Scientist: The target is the DUF3263 domain-containing protein from Actinoalloteichus, and the binder is an antibody Fv with a heavy chain (HC) and a light chain (LC).
Target sequence: MTTAWPPDDPEEQVAAVRFATSWWRYPGSLEQAARERYGVTGARFWQGINSLITERHVMAALPNECNRLLRLRDRRRVARTRRRGGYRDCG
Starting HC and LC sequences: VH: EVQLVESGGGLVQPGGSLRLSCAASGYTISNYYINWVRQAPGKGLEWVGDILPSLDHTNYNQNFKDRFTISRDKSKNTAYLQMNSLRAEDTAVYYCARIKRGPFGVNVLAYWGQGTLVTVSS VL: DIQMTQSPSSLSASVGDRVTITCRASESTDDNGIDRLNWFQQKPGKAPKLLIYSASTLHSGVPSRFSGSGSGTDFTLTISSLQPEDFATYYCHQRSITPDAFGQGTKVEIK

Predicted complex (target, then binder):
């Protein structure tokens, strides 16, 4: 079975977001734990989490966690300078 | 191959009820939103709602929330649209559509059934 | 709820013409630098067919004469050289904000 990131299984999607917020205050520990659990780290891990926090079922299950993560994502306004063209502006 | 087949359409009197089915094949319906979209004769597309079958999580266009219910039966690999208190303006072709996940987690309505016609008439 | 307004409602064109259709959203569709704005083609008696997603990304198998542009609230579908198979109705659709919304459609007819 694939270990696709982010997960395809909706319950695993919710679990991934809960996981990210459970380790928020310990970034080094989160990096190691994410590698062990999901096989991804760094930018790829957060790209996956950021894609999940706007999913309807994830927001319904974890509204406080998703809103906290959305606020962090919104503080990264530099990444939004590319929205005019629809081209990916990750980074 | 992903396929969706709608059924259950037909003629019904105003005030009546009808249940539409969206039978899926080529995949198990658990992990992907299934959407209902309708189109009245000569009119545009109107989103009715969706369901994420594994979590039984539904979302509705507010215009239909009181009269229409989306559900599923995972053992039959089928989603349903229950329509109650039908009115003439509910006459439409009803489509089911499944999302495909694209890059960066975008969800796109890439797979559509052929539609089933519901006619509400005295 | 977000409203999607297309212009024009219909147009007549000849094979080879450049066709431009616009879609305006009543609120921004931006979600973290991605507008979840899609374009569909529909022919009579058939289900809609996905053309463009995320405002400008061409869906697999769609001819390169189709292109999408725009961001935020204003979006455009362009057909650079209209072909006989392109006479159809086109819809924009957004999925950034629940509930989903479709534009009212633009019918492209043979002149």
């Amino acid at each position: 079975m694939t270990t696709a990131w982010p997960p395809d299984d909706p319950e695993e999607q919710v679990a991934a977001v809960r996981f990210a917020t459970s380790w928020w205050r310990y970034p080094g520990s989160l990096e190691q734990a994410a590698r062990e659990r999901y096989g991804v780290t760094g930018a790829r891990f957060w790209q996956g989490i950021n894609s999940l926090i706007t999913e309807r079922h994830v927001m319904a299950a974890l509204p406080n966690e998703c809103n906290r993560l959305l606020r962090l994502r919104d503080r990264r306004r530099v990444a939004r300078t590319r929205r005019r063209g629809g081209y990916r502006d990750c980074g | 191959e992903v396929q969706l087949v709608e059924s259950g359409g037909g003629l019904v009197q105003p005030g009546g009820s009808l249940r539409l089915s969206c039978a899926a094949s080529g995949y198990t319906i658990s992990n992907y939103y299934i959407n209902w979209v309708r189109q009245a004769p000569g009119k545009g597309l109107e989103w009715v709602g969706d369901i994420l079958p594994s979590l039984d999580h539904t979302n509705y266009n507010q215009n239909f929330k009181d009269r229409f219910t989306i559900s599923r039966d995972k053992s039959k690999n089928t989603a349903y649209l229950q329509m109650n208190s039908l009115r003439a303006e509910d006459t439409a072709v009803y489509y089911c559509a499944r999302i495909k996940r694209g890059p960066f987690g975008v969800n796109v309505l890439a797979y559509w059934g052929q539609g089933t016609l519901v006619t509400v008439s005295s | 709820d977000i409203q999607m307004t297309q212009s024009p409602s219909s147009l007549s064109a000849s094979v080879g013409d450049r066709v431009t259709i616009t879609c305006r959203a009543s609120e921004s569709t931006d979600d973290n630098g991605i507008d979840r704005l899609n374009w569909f083609q529909q022919k009579p008696g058939k289900a809609p067919k996905l053309l463009i997603y995320s405002a400008s990304t061409l869906h697999s198998g769609v001819p390169s004469r189709f292109s999408g542009s725009g961001s935020g609230t204003d979006f455009t579908l362009t057909i650079s050289s209209l072909q006989p198979e392109d006479f159809a109705t086109y819809y924009c659709h957004q999925r950034s904000i629940t509930p989903d919304a479709f534009g009212q459609g633009t019918k492209v007819e043979i002149k």
Every structure and every binding outcome we discuss is computed from a modelled interface, not measured. First, HC N59E in CDR-H2 swaps a neutral amide for an acid. How does that mutant do?

Colleague: It is much less likely to bind, by the model, so the starting design remains the parent. Residues are counted straight along each chain. In the parent, HC Asn59 only grazes the target's Arg56; with Glu59 the model no longer settles on a clear placement. An acid near an arginine sounds favorable, so the contacts don't explain the drop.

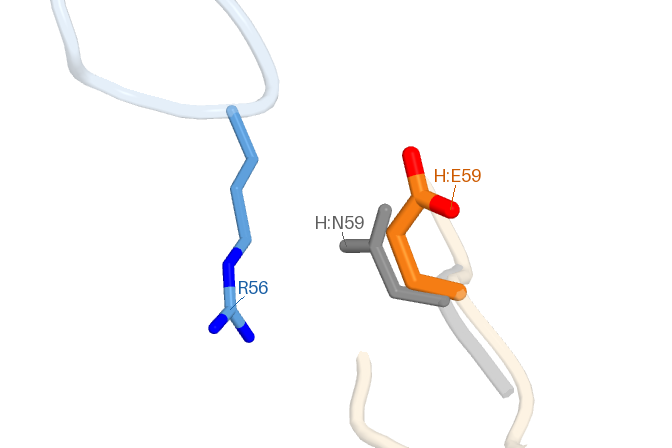
Close-up of HC N59E laid onto the parent's pose, with the old side chain in gray, the new one in orange and the target's Arg56 in blue. Only one of the repeated predictions is pictured each time, with dashes for its possible hydrogen bonds; only those that persist from model to model count as bonds in the text.

Scientist: Next is HC Y33I in CDR-H1, which trades a large aromatic with a polar end for a purely greasy side chain. What is the result?

Colleague: The mutation is predicted to diminish binding strongly, and the parent stays. HC Tyr33 hydrogen-bonds to both the side chain and the backbone of the target's His57. Isoleucine's side chain can't form hydrogen bonds, which probably contributes to the loss of a well-defined complex.

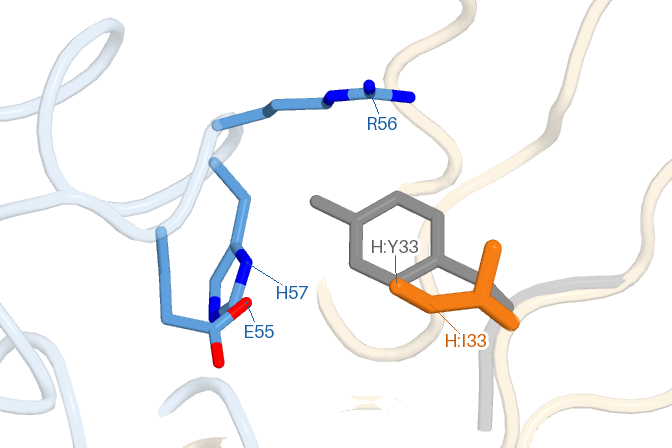
Close-up of HC Y33I laid onto the parent's pose, with the target's Glu55, Arg56 and His57 drawn.

Scientist: Now the light chain: LC R95D in CDR-L3 reverses a charge and shortens the side chain. Does it help?

Colleague: No, this mutant is less likely to bind, by the model, and is not kept. LC Arg95 lies against the target's Arg56 despite their matching positive charges. Aspartate removes that repulsion, yet the predicted complex becomes uncertain. One possible reason is that the shorter side chain can't replace arginine's packing.

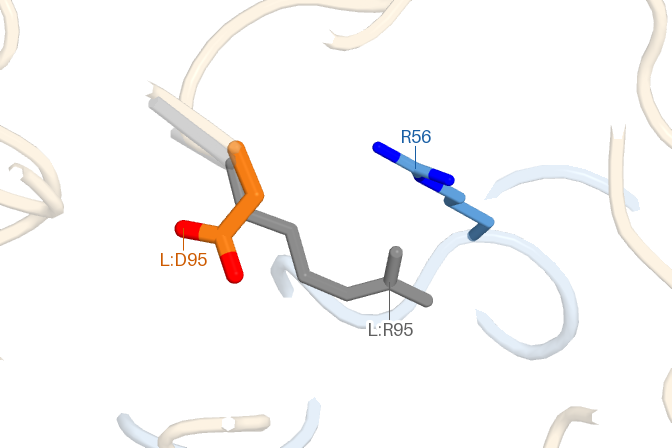
Close-up of LC R95D laid onto the parent's pose, with the target's Arg56 drawn.

Scientist: HC G102I puts a bulky, greasy side chain where CDR-H3 has a glycine. Where does that lead?

Colleague: To a predicted boost in binding, so this mutant becomes the parent. Neither Gly102 nor Ile102 keeps a lasting contact with the target, but the modelled pose shifts. Isoleucine may act indirectly, by making the loop less flexible than glycine does; the contacts themselves don't show why it helps.

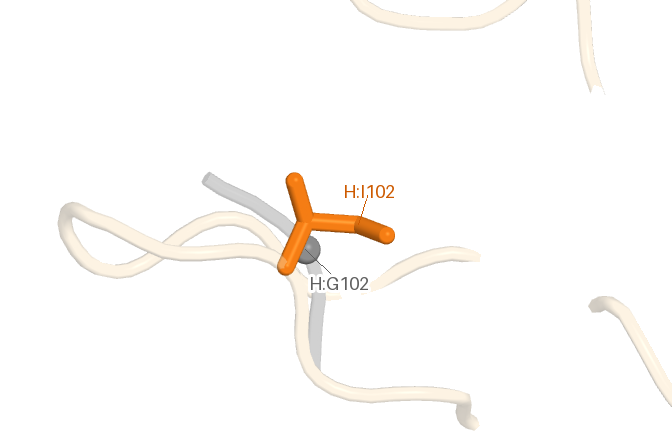
Close-up of HC G102I, with no target residue near enough to be drawn.

Scientist: With Ile102 in place, LC R95E brings an acid to position 95 again, this time on a longer side chain. Is the extra length useful?

Colleague: Not in the prediction: the mutant is far less likely to bind, and the parent is unchanged. LC Arg95's packing on the target's Arg56 has no dependable replacement, because the pose is unclear. Opposite charge alone seems insufficient here, perhaps because LC Asp100 already forms a salt bridge with that arginine in the starting design.

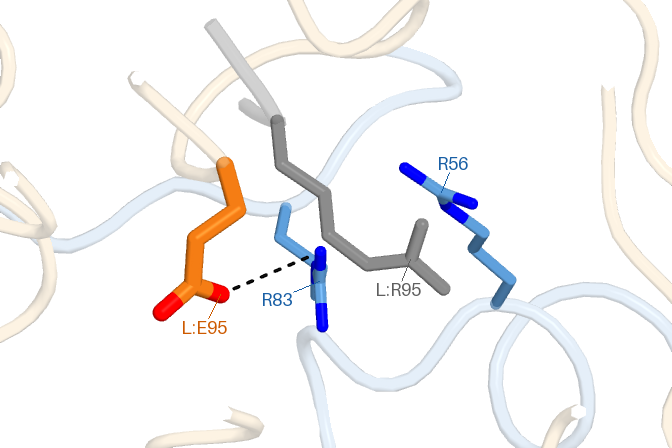
Close-up of LC R95E, with the target's Arg56 and Arg83 drawn.

Scientist: LC R95Y tries the same position with a large, uncharged aromatic. What then?

Colleague: Binding is predicted to fall sharply, and the mutation is dropped. Tyrosine removes the like charge facing the target's Arg56 and still offers plenty of surface, but the model finds no convincing arrangement. Bulk without arginine's charged, flexible chain is apparently not an adequate substitute.

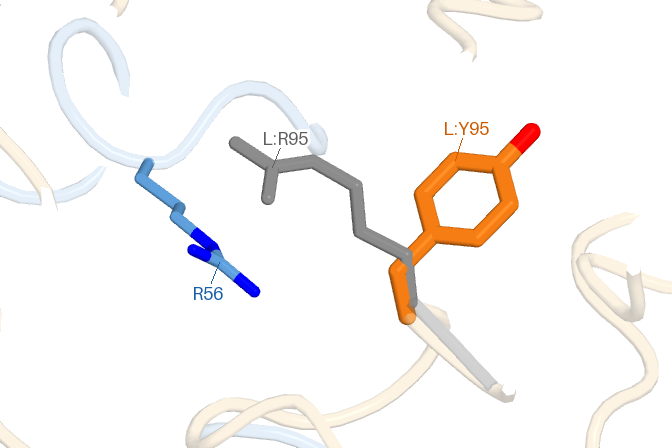
Close-up of LC R95Y laid onto the parent's pose, with the target's Arg56 drawn.

Scientist: Back in CDR-H1, HC Y33H keeps an aromatic ring with polar character but makes it smaller. Is that enough?

Colleague: It isn't, by the model, which makes this mutant much less likely to bind; Tyr33 stays in the parent. Tyrosine's two hydrogen bonds to the target's His57, one to its side chain and one to its backbone, have no reliable counterpart in the new model. Since histidine can also hydrogen-bond, its smaller size may be the problem.

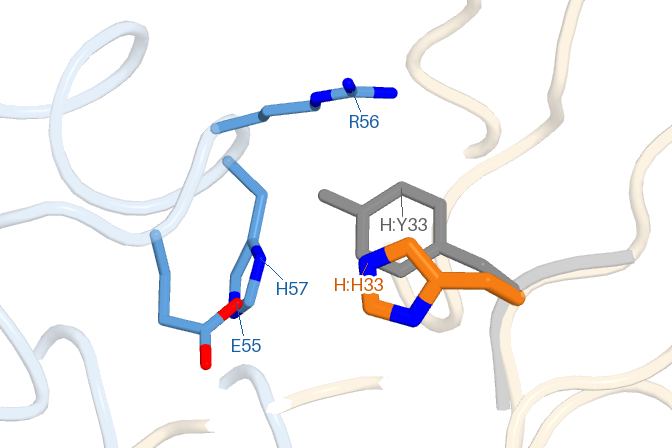
Close-up of HC Y33H laid onto the parent's pose, with the target's Glu55, Arg56 and His57 drawn.

Scientist: HC L55V in CDR-H2 trims a greasy side chain slightly. Does the model notice?

Colleague: Hardly: predicted binding is about level, and the parent keeps Leu55. The leucine packs on the target's Pro10, Glu11 and His57, whereas Val55 retains only Pro10. Valine is smaller but still greasy, so the contact with Pro10 may be enough to hold the prediction steady.

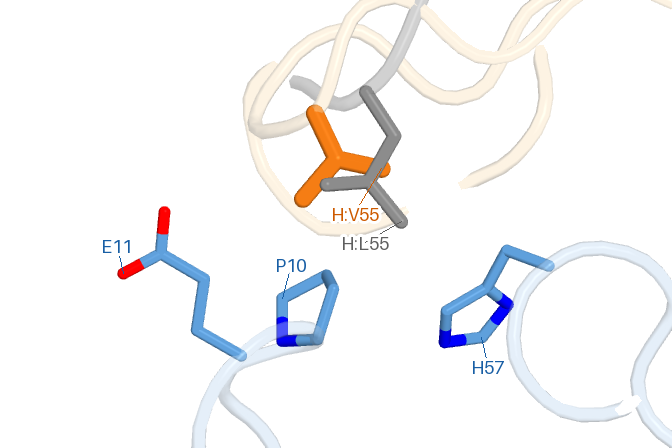
Close-up of HC L55V, with the target's Pro10, Glu11 and His57 drawn.

Scientist: HC L52A, also in CDR-H2, makes a deeper cut, from leucine to alanine. How does it compare?

Colleague: This one is predicted to diminish binding greatly, so it goes no further. HC Leu52 packs against the target's Pro10 and His57 in the parent. Alanine is probably too small to fill that space, and the model loses confidence in how the partners meet.

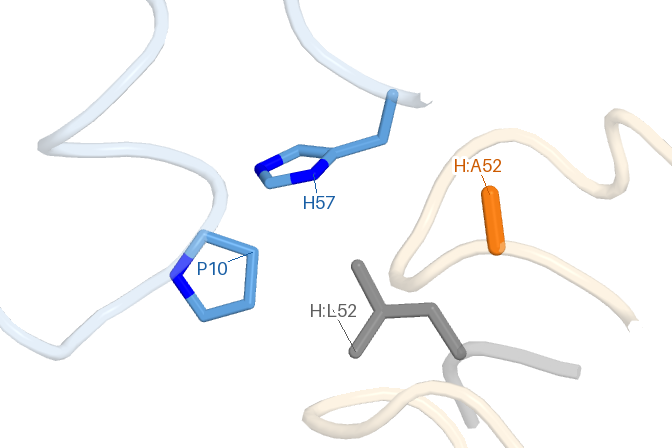
Close-up of HC L52A, with the target's Pro10 and His57 drawn.

Scientist: LC R95S tests a small, polar, uncharged residue in CDR-L3. Does removing both charge and bulk work?

Colleague: The model says the mutant is far less likely to bind, and the parent retains Arg95. Serine eliminates the like-charge pairing with the target's Arg56, but it is also too short to cover that residue as arginine does. That loss of reach is a plausible reason for the unsettled complex.

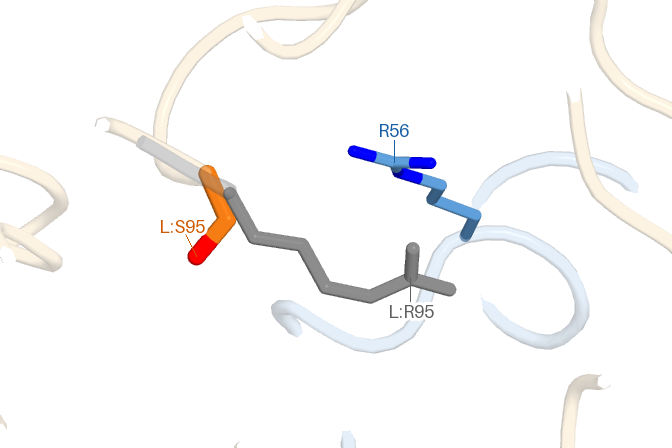
Close-up of LC R95S, with the target's Arg56 drawn.

Scientist: HC H57E replaces an aromatic ring in CDR-H2 with an acid. What does the model make of it?

Colleague: It predicts a large loss of binding, and the mutation is not carried forward. The binder's His57 stacks its bulk against the target's own His57. Glutamate has no aromatic ring, which may be why that packing isn't recovered in any trustworthy pose.

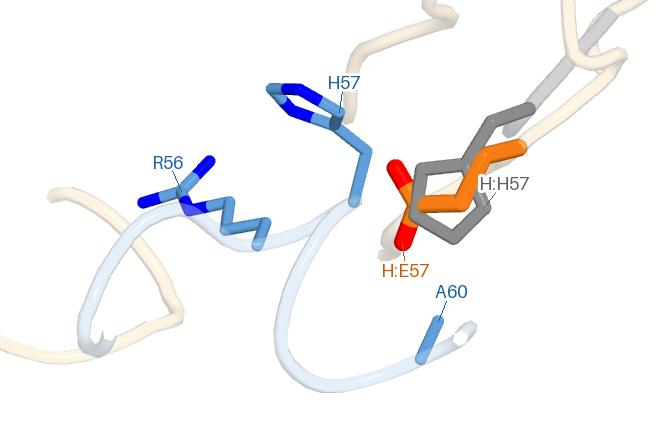
Close-up of HC H57E, with the target's Arg56, His57 and Ala60 drawn.

Scientist: LC P99T swaps a rigid proline in CDR-L3 for a small polar residue. Which way does this go?

Colleague: Strongly upward: the mutant is much more likely to bind, by the model, and becomes the parent. Pro99 has no lasting target contact, while Thr99's backbone hydrogen-bonds to the target's Arg56. The pose shifts too. LC Ser96 and Ile97 gain backbone hydrogen bonds to Arg56, and Ile97 packs on the target's Thr54, while LC Thr98 loses its hydrogen bond and packing with Arg56. Losing proline's rigid ring may let the loop settle differently.

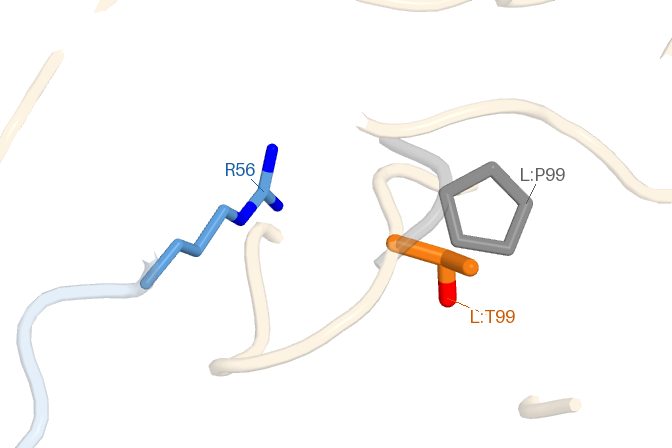
Close-up of LC P99T, with the target's Arg56 drawn.

Scientist: In that new parent, LC S96G removes a small polar side chain beside the altered loop segment. Does the loop tolerate it?

Colleague: Not well: binding is predicted to diminish, so Ser96 stays. The backbone hydrogen bond to the target's Arg56 survives with glycine, so the listed contacts don't account for the decline. Glycine's extra flexibility is one possible cause.

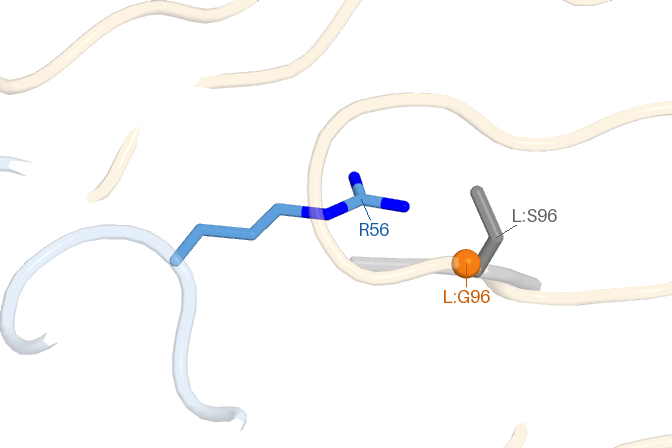
Close-up of LC S96G, with the target's Arg56 drawn.

Scientist: HC V108L in CDR-H3 enlarges a greasy side chain. Any effect?

Colleague: Yes, the mutant is more likely to bind, by the model, and is the new parent. Residue 108 has no steady target contact before or after, but HC Phe104 gains packing on the target's Pro6 and Gly48. The larger leucine may support the loop in a way that helps Phe104, though that link is indirect.

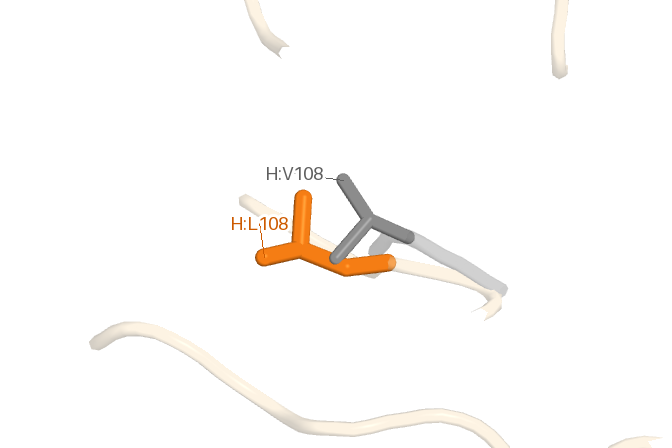
Close-up of HC V108L, with no target residue near enough to be drawn.

Scientist: LC I97F offers a larger, aromatic side chain in CDR-L3. Does more surface pay off?

Colleague: Predicted binding goes down, so the parent keeps Ile97. Phenylalanine still packs on the target's Thr54 and Met59, but this residue's backbone hydrogen bond to Arg56 disappears. The added bulk may push the loop away from that bond.

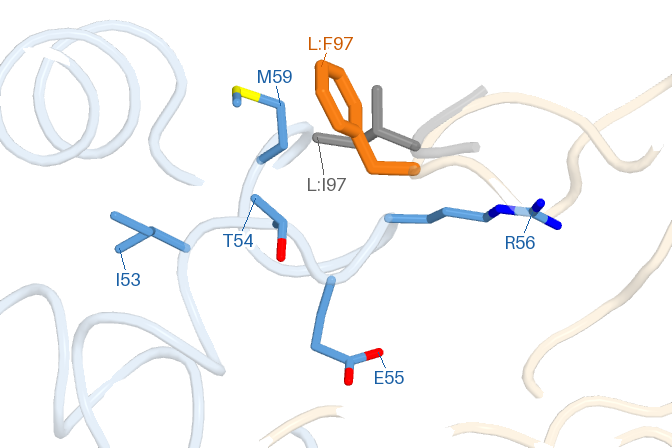
Close-up of LC I97F, with the target's Ile53, Thr54, Glu55, Arg56 and Met59 drawn.

Scientist: LC D30T in CDR-L1 exchanges an acid for a neutral polar residue. Is the charge needed?

Colleague: Apparently not much: the outcome is about the same, and the parent is unchanged. Asp30 makes a salt bridge with the target's Arg77, and Thr30 has no steady contact. That charge pair seems to add little to the prediction.

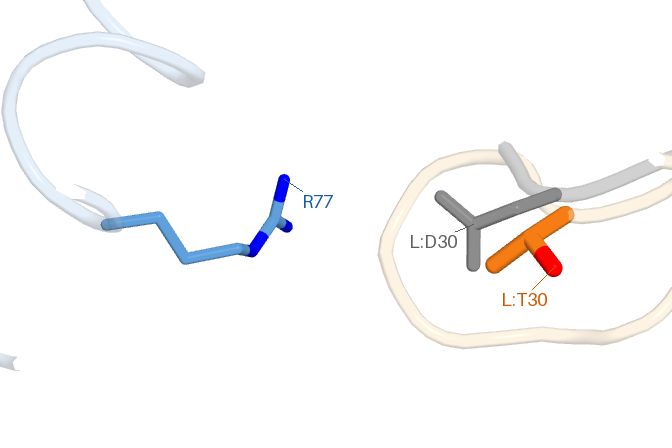
Close-up of LC D30T, with the target's Arg77 drawn.

Scientist: LC N32D does the reverse nearby, adding an acid to CDR-L1. Does the model reward it?

Colleague: It sees no real change, so Asn32 remains. Both residues pack on the target's Arg73, and Asp32 adds a salt bridge to it. LC Asp31 already pairs with Arg73 in the parent, so a second acid may be redundant.

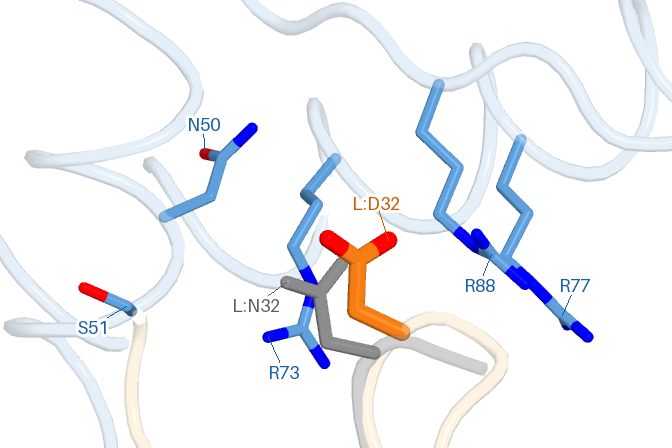
Close-up of LC N32D, with the target's Asn50, Ser51, Arg73, Arg77 and Arg88 drawn.

Scientist: HC F104Y adds a polar hydroxyl to an aromatic in CDR-H3. What happens?

Colleague: Predicted binding holds about level, and the parent keeps Phe104. Tyrosine still packs on the target's Pro6, Gln47 and Gly48, losing only the contact with Arg44. The shared aromatic ring probably preserves most of the packing.

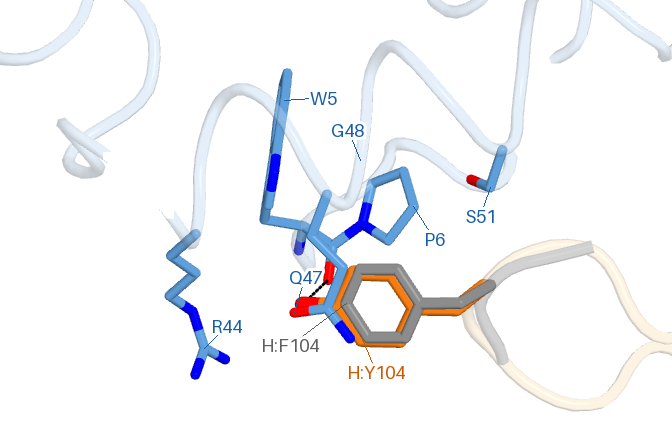
Close-up of HC F104Y, with the target's Trp5, Pro6, Arg44, Gln47, Gly48 and Ser51 drawn.

Scientist: Which design finishes on top, and what does this target want from a binder?

Colleague: The best is the parent carrying HC G102I, LC P99T and HC V108L, predicted to bind far better than the starting design.
Final HC and LC sequences: VH: EVQLVESGGGLVQPGGSLRLSCAASGYTISNYYINWVRQAPGKGLEWVGDILPSLDHTNYNQNFKDRFTISRDKSKNTAYLQMNSLRAEDTAVYYCARIKRIPFGVNLLAYWGQGTLVTVSS VL: DIQMTQSPSSLSASVGDRVTITCRASESTDDNGIDRLNWFQQKPGKAPKLLIYSASTLHSGVPSRFSGSGSGTDFTLTISSLQPEDFATYYCHQRSITTDAFGQGTKVEIK

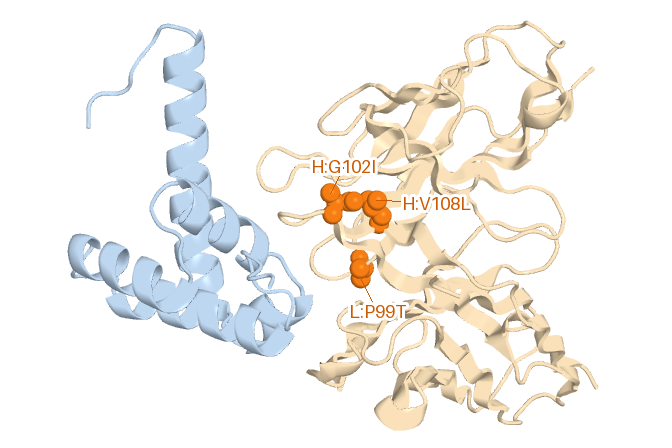
The whole final complex, with the target in pale blue, the binder in pale orange and the side chains changed from the start as orange spheres.

Colleague: Around the target's Pro10 and His57, the predictions favor tyrosine at HC 33, leucine at HC 52 and histidine at HC 57. HC 55 needs a greasy side chain at most modestly trimmed: valine does about as well as leucine there.

Around the target's Arg56, they favor keeping LC Arg95, since acidic, aromatic and small polar replacements all fare worse. HC Asp50 and LC Asp100 form salt bridges with Arg56, though neither is tested by mutation. Extra acids nearby, at HC 57, HC 59 or LC 95, are best avoided. In CDR-L3, serine at 96, isoleucine at 97 and threonine at 99 look best among the residues tried.

An aromatic at HC 104 suits the surface around the target's Pro6, Gln47 and Gly48. Isoleucine at HC 102 and leucine at HC 108 help without steady contacts of their own, so their reasons remain uncertain. At LC 30 and 32, gaining or losing a salt bridge changes little; charge pairing there is a poor guide to predicted gains.